Biochemist: The target is a RidA family protein from Bradyrhizobium, and this largely helical site mixes charged side chains with exposed hydrophobic ones. How does a nanobody cover the greasy parts while satisfying the charges beside them?

Target sequence: MSTTHESRPRFSPARRVPLGPSGDLLFLSGSLCVDEDARDNIELQTRRIFERIARVLGKHGALLSDIVKTTAFLTDLTDYDGFNRARVEIFIDAKEPPASTAIGAGSLLGVGTRVEIEAVAFVPSR

Starting nanobody: EVQLLESGGGEVQPGGSLRLSCAASGFTIDDSVMSWYRQAPGKQREWVSTIALGGGPKYAESVKGRFTISRDNAKNTLYLQMSSLRAEDTAVYYCAKAKTLLTFSRQDSLSWGQGTLVTVKP

Backbone model:
């Protein structure tokens, strides 16, 4: 019995754009966390989102330290401190932390999602 | 419980090659950021190489082009293929697992093996 294939999404988890011998840009789709145990917990959601980002980056031979820009969309800016606690921990060892935008966004997909994050990374050529 | 068991160390002439192995248990190696570190006598432990999820490697400048990190998921084993060895490569080599995907470069955020000694004769 053959399995029914799900429809492919109309976006990519990441798009890699060659720039030349110094490296490539990697544009990641926005990620959010819908896990029930992280509902309404922006700090835990931020950590799990970056774990997902790390997995996408890993497919391209990249680490979180290769991120050059993040944009975070928060449903409630009073959550900013929880988001930032996780972010500071994540990038504490970075030589240069990413450039950053954090902005209020009315609502996000999923019940109890407090943050969505997209990233751009610069990956040295292989 | 996370356990890391290094092997493959030994004595080698300058210019020689060795392959180090790190047998892992208590976790799935392809779902972790894995690294090699080394510690020469009287020196601090230094980073050598990291393999990202999906197999993307990173190397310290001092070993780039000479060392290759890889893994065998079926054997749950991490490798470091060392070639063109030099006297300054003499050290105890440690396998390390990041405790989280988020903080992989701090020594207090890693789980360590016991180490395997590599000696490159002068």
């Amino acid at each position: 019995m053959s399995t029914t294939h799900e429809s492919r999404p109309r976006f990519s988890p990441a798009r890699r754009v060659p720039l030349g011998p110094s490296g490539d840009l990697l544009f990641l789709s926005g990620s959010l966390c819908v896990d029930e145990d992280a509902r309404d917990n922006i700090e835990l959601q931020t950590r799990r989102i970056f774990e997902r980002i790390a997995r996408v980056l890993g497919k391209h031979g990249a680490l979180l330290s290769d991120i050059v820009k993040t944009t975070a969309f928060l449903t409630d800016l009073t959550d900013y401190d929880g988001f930032n606690r996780a972010r500071v921990e994540i990038f504490i060892d970075a030589k240069e932390p990413p450039a950053s935008t954090a902005i209020g966004a009315g609502s996000l997909l999923g019940v109890g999602t407090r943050v969505e994050i997209e990233a751009v990374a610069f990956v040295p050529s292989r | 419980e996370v356990q890391l068991l290094e092997s493959g160390g030994g004595e080698v002439q300058p210019g020689g090659s060795l392959r180090l192995s790190c047998a892992a248990s208590g976790f799935t190696i392809d779902d972790s950021v894995m690294s090699w570190y080394r510690q020469a006598p009287g020196k601090q432990r230094e980073w050598v190489s990291t393999i990202a999820l999906g197999g993307g490697p990173k190397y310290a400048e001092s070993v780039k082009g000479r060392f290759t990190i890889s893994r065998d998921n079926a054997k749950n084993t991490l490798y470091l293929q060392m070639s063109s060895l030099r006297a300054e490569d003499t050290a105890v080599y440690y396998c390390a697992k990041a405790k989280t995907l988020l903080t992989f470069s701090r020594q207090d955020s890693l789980s360590w093996g016991q180490g395997t000694l590599v000696t490159v004769k002068p």

Structural biologist: Every structure and outcome here is computed, and none is measured. Numbering runs sequentially along each chain, without an antibody scheme, and edits always refer to the binder.

Biochemist: In CDR2, Leu53 rests on target Arg55 and Gly58, while Lys58 touches target Leu63 and forms a salt bridge with Asp66. What do L53W and K58Y do to binding?

Structural biologist: They weaken predicted binding greatly, and no reliable pose emerges. Added bulk or the lost charge pair could be responsible.

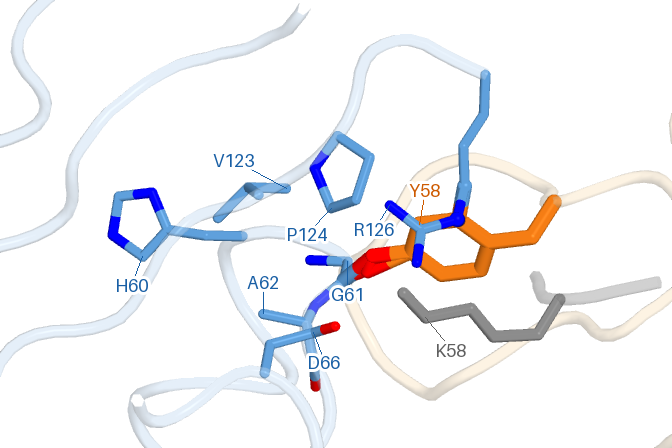
K58Y near target Asp66 and Arg126, with the old side chain gray, the new one orange and target residues blue. Each close-up shows one of several predicted models, with close polar atoms joined by dashes; the text counts only contacts that most of the models share.

Biochemist: In CDR3, Leu102 sits against target Arg47, Phe50, Glu51 and Ile90, and Phe104 against target Leu63. With L102T and F104L, would the complex be more or less stable?

Structural biologist: Less stable, by prediction, with the binder's placement uncertain. Threonine may be too small and polar for leucine's patch, though neither edit is isolated.

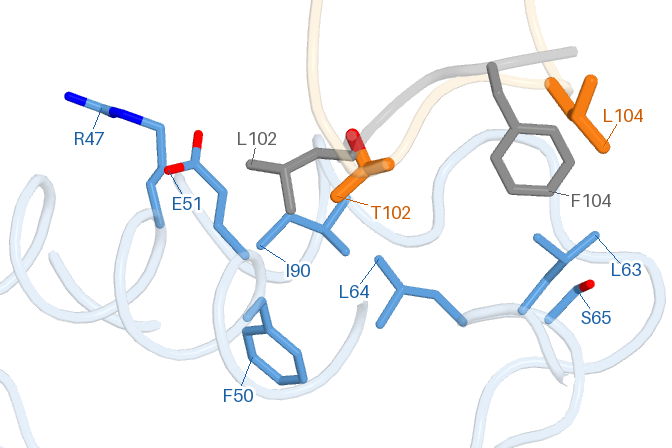
L102T and F104L, overlaid on the earlier pose, near target Phe50, Leu63 and Ile90.

Biochemist: CDR3's Leu101 lies on target Ala54 and Arg55, and binder Leu53 shares that arginine. Are L53N and L101Y predicted to strengthen or weaken binding?

Structural biologist: To weaken it sharply. There is no dependable pose, but a polar amide and a bulky ring may both cover this helix less well than leucines.

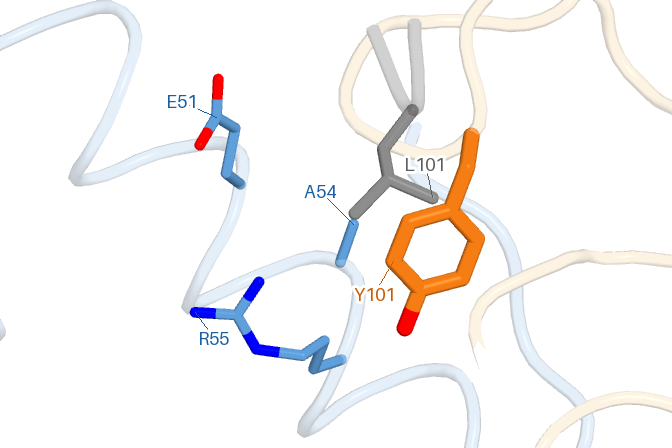
L101Y beside target Glu51, Ala54 and Arg55.

Biochemist: CDR2's Gly56 grazes target Gly61, and CDR3's Ser105 hydrogen-bonds to target Asp93. Does a design with G56D and S105D bind more tightly than the start?

Structural biologist: No, far less tightly in the prediction, which cannot place it confidently. Aspartate at 105 might repel target Asp93, and position 56 may have little room for a side chain.

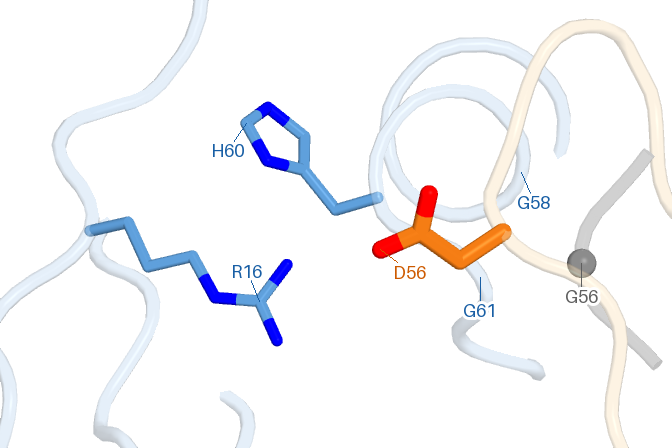
G56D near target Arg16, His60 and Gly61.

Biochemist: Thr103 in CDR3 only brushes target Glu89. What does T103H do to binding?

Structural biologist: It strengthens predicted binding, making this the best design so far. His103 packs against target Glu89 and Ile90, so its ring probably covers surface that threonine cannot reach.

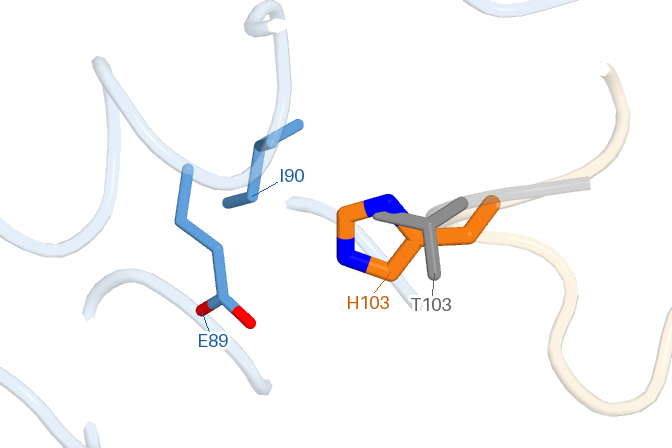
T103H beside target Glu89 and Ile90.

Biochemist: In that design, CDR2's Gly54 makes a backbone-to-backbone hydrogen bond with target Gly58, and binder Phe104 touches target Leu63 and Ser65. Would G54H and F104V make the complex more or less stable?

Structural biologist: More stable, as modelled, so both carry forward. His54 keeps the backbone bond and adds packing on target Lys59, while Val104 only skims target Leu63. The new contact may outweigh the reduced one, but the credit cannot be separated.

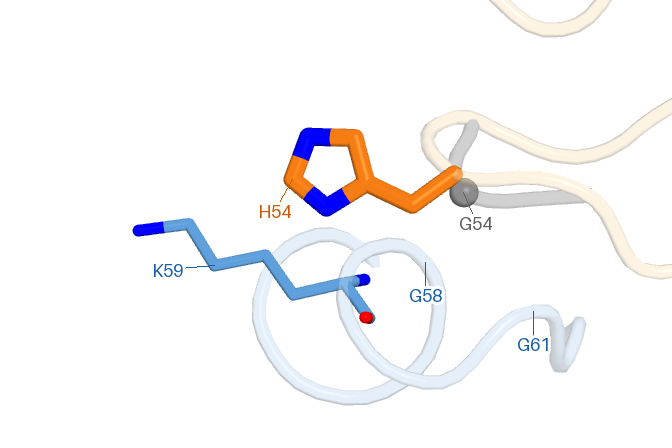
G54H beside target Gly58, Lys59 and Gly61.

Biochemist: Binder Leu53 now rests on target Gly58, and Pro57, also in CDR2, just reaches target Arg126. Are L53W and P57Q expected to strengthen or weaken binding?

Structural biologist: To weaken it greatly. Trp53 contacts target Arg55 and Gly58, and Gln57 finds no steady partner. Binder Asp31 loses its salt bridge to target Arg55, and binder His54 its backbone bond. A bulkier ring or the loss of proline's rigidity may shift the loop.

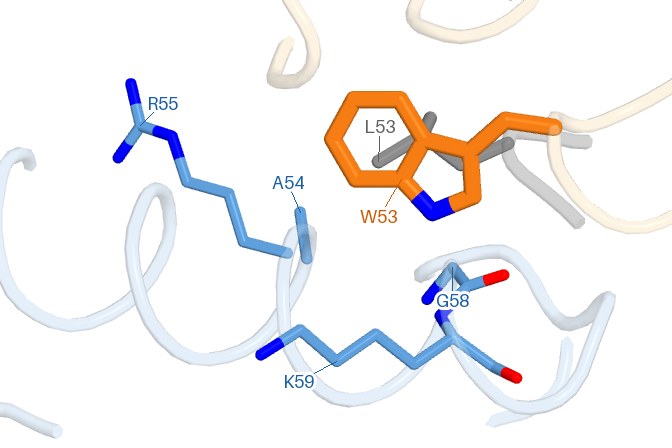
L53W near target Arg55, Gly58 and Lys59.

Biochemist: Ser109 in CDR3 has no steady target contact. Does the S109R design bind more tightly than the best design so far?

Structural biologist: No, about as tightly by prediction, so serine stays. Arg109 forms a salt bridge with target Glu89, but that may only repay the cost of shedding water and ordering a long side chain.

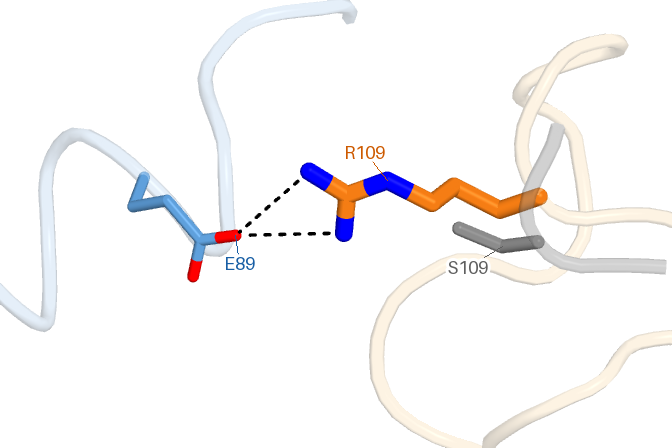
S109R beside target Glu89.

Biochemist: CDR1's Asp31 pairs with target Arg55, and CDR3's Arg106 with target Glu89 and Asp93. What do D31E and R106E do to binding?

Structural biologist: They severely weaken computed binding, leaving no trustworthy pose. Reversing the charge beside two target carboxylates is the likelier cause, although the longer acid at 31 could also fit poorly.

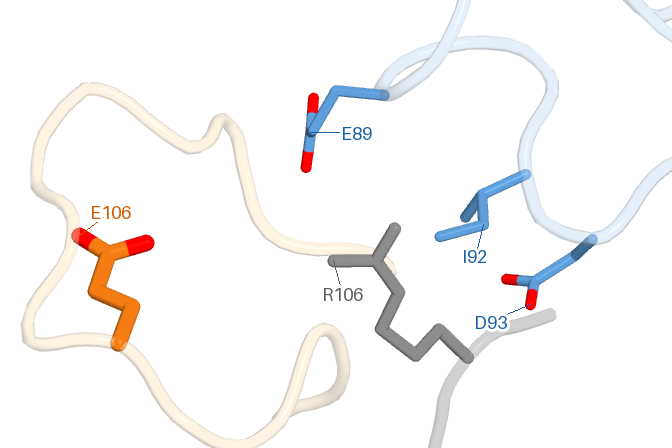
R106E, overlaid on the earlier pose, near target Glu89 and Asp93.

Biochemist: L101D changes the leucine on target Ala54 and Arg55, and R106H changes the arginine bridging those two acids. Would the complex be more or less stable?

Structural biologist: Far less stable in the model, with the pose unresolved. Aspartate presumably gives up hydrophobic packing, and histidine, shorter and mostly neutral, is unlikely to replace arginine's salt bridges.

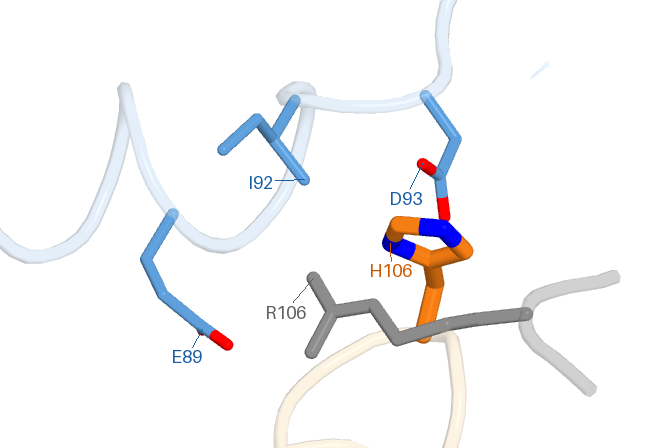
R106H, overlaid on the earlier pose, near target Glu89, Ile92 and Asp93.

Biochemist: In CDR2, Leu53 meets target Gly58, and Gly55 lightly touches target Gly61. Are L53F and G55L predicted to strengthen or weaken binding?

Structural biologist: To weaken it greatly, with no convincing placement. The target's glycines allow a close approach, which larger side chains may obstruct.

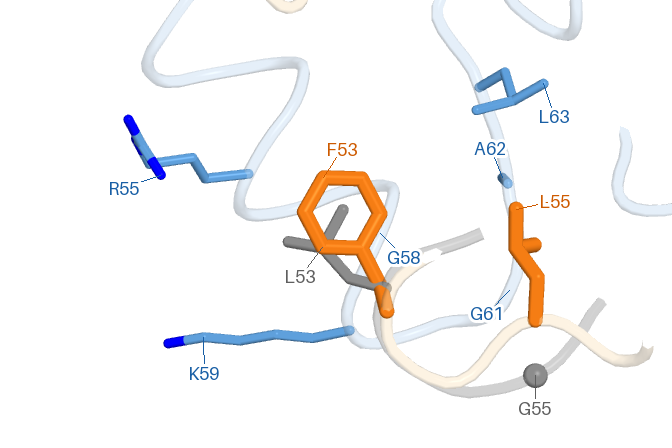
G55L and L53F near target Arg55, Gly58 and Gly61.

Biochemist: Binder Gly55 and Val104 make only glancing contacts, with target Gly61 and Leu63 respectively. Do G55P and V104G give tighter binding than the best design so far?

Structural biologist: No, predicted binding is much weaker and the pose uncertain. Proline may forbid a backbone shape that CDR2 needs, while glycine may loosen CDR3.

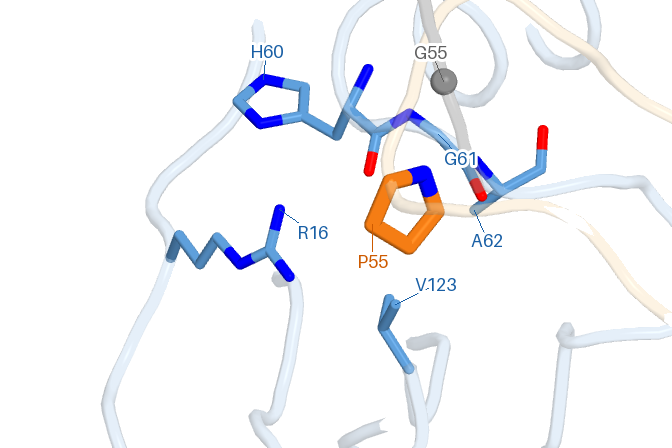
G55P, overlaid on the earlier pose, near target His60, Gly61 and Ala62.

Biochemist: CDR2's Ala52 nestles against target Gly61 and Leu63, while binder Ser105 now hardly reaches target Asp93. What do A52S and S105Y do to binding?

Structural biologist: They strengthen modelled binding, and both join the best design so far. Ser52 keeps the packing and hydrogen-bonds to the backbone of target Ala62, while Tyr105 lies against target Leu63. Either the added bond or the fuller hydrophobic cover could explain the gain.

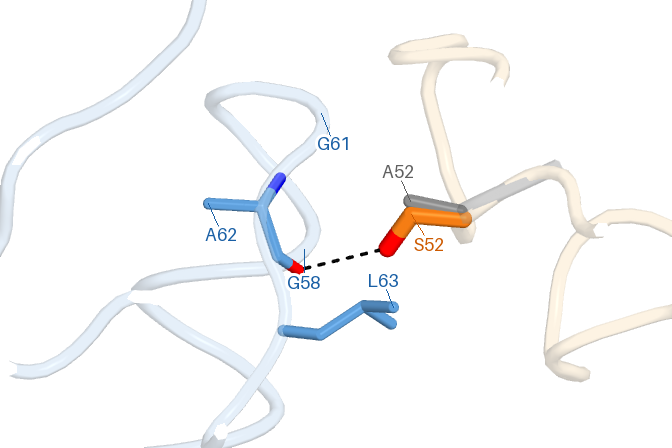
A52S beside target Gly61, Ala62 and Leu63.

Biochemist: Binder Leu53 still lies on target Gly58, with binder Gly55 grazing target Gly61. Would L53A and G55R leave the complex more or less stable?

Structural biologist: Much less stable, as computed, with no reliable pose to inspect. Alanine may lose packing, and arginine, like the other replacements for Gly55, may disturb the turn.

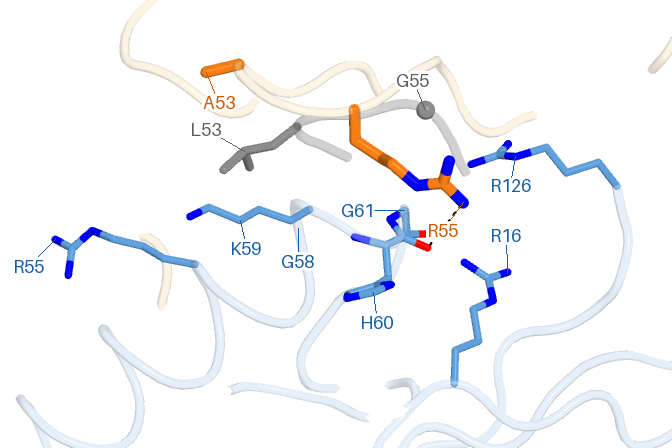
G55R and L53A near target Arg55, Gly58 and Gly61.

Biochemist: Binder Ser52 has that bond to target Ala62, and binder His103 now hydrogen-bonds to target Glu89 while covering it and Ile90. Are S52A and H103V predicted to strengthen or weaken binding?

Structural biologist: To weaken it. Ala52 touches target Gly61, Ala62 and Leu63 without the hydrogen bond. Val103 scarcely reaches target Glu89, and binder Arg106 loses its salt bridge to that residue. This suggests that the polar groups help position both loops.

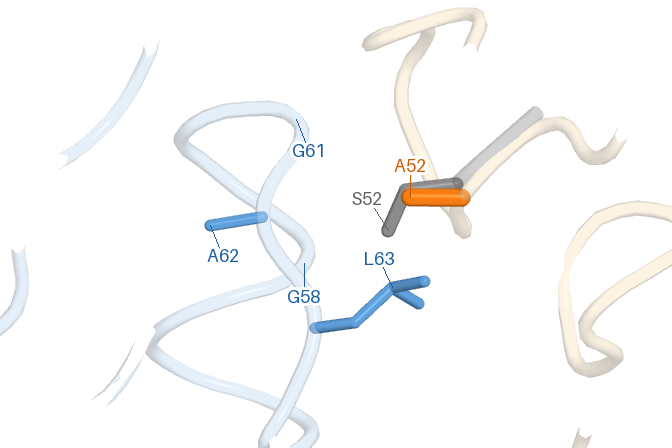
S52A beside target Gly61, Ala62 and Leu63.

Biochemist: Binder Gly56 brushes target Gly61 and Pro124. Does the G56R design bind more tightly than the best design so far?

Structural biologist: No, far less tightly by prediction. Arg56 hydrogen-bonds to the backbone of target Ser125, but binder Ser52 loses its bond to target Ala62. Accommodating a side chain here probably displaces CDR2.

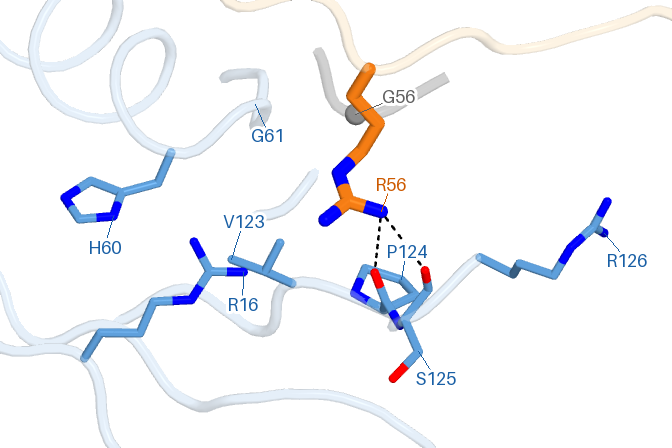
G56R near target Gly61, Pro124 and Ser125.

Biochemist: Binder Ser52 contacts target Gly61, Ala62 and Leu63, and binder Lys58 lies on that leucine while pairing with target Asp66. What do S52G and K58E do to binding?

Structural biologist: They weaken predicted binding greatly. Gly52 has no steady contact, and Glu58 pairs with target Arg126 but sits near the like charge of Asp66. Binder His103 also loses its hydrogen bond to target Glu89. Repulsion and lost packing plausibly outweigh the new salt bridge.

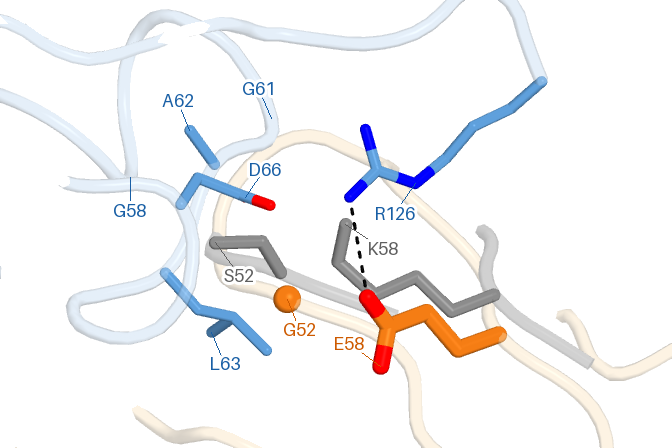
S52G and K58E near target Leu63, Asp66 and Arg126.

Biochemist: Which design comes out best overall?

Structural biologist: The one carrying A52S, G54H, T103H, F104V and S105Y. Its predicted binding is far better than the start's, and its interface is confidently modelled.

Its sequence: EVQLLESGGGEVQPGGSLRLSCAASGFTIDDSVMSWYRQAPGKQREWVSTISLHGGPKYAESVKGRFTISRDNAKNTLYLQMSSLRAEDTAVYYCAKAKTLLHVYRQDSLSWGQGTLVTVKP

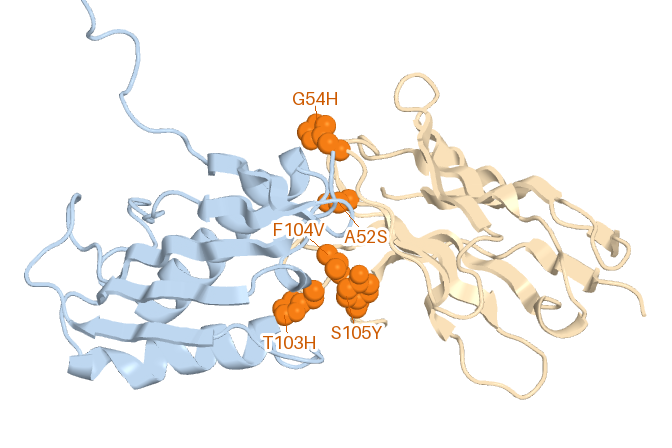
The whole final complex, with the target pale blue, the binder pale orange and side chains that differ from the start as orange spheres.

Biochemist: So what does this target want from a binder?

Structural biologist: The predictions favor hydrophobic packing bordered by matched charges. Binder leucines 53, 101 and 102 cover the helical surface, and binder Val33, Val104 and Tyr105 gather around target Leu63. Binder Asp31, Lys58 and Arg106 meet target Arg55, Asp66 and Glu89 respectively. Histidine at 103 is the only gain isolated by a single edit, while a small hydroxyl at 52 and histidine at 54 are favored within paired edits.

They also favor keeping glycine at binder positions 55 and 56, and avoiding aromatic bulk at 53, small polar replacements for the leucines, and acids facing the target's acids, though most of that evidence comes from pairs too. An added salt bridge or hydrogen bond need not improve predicted binding, especially when existing contacts are lost with it.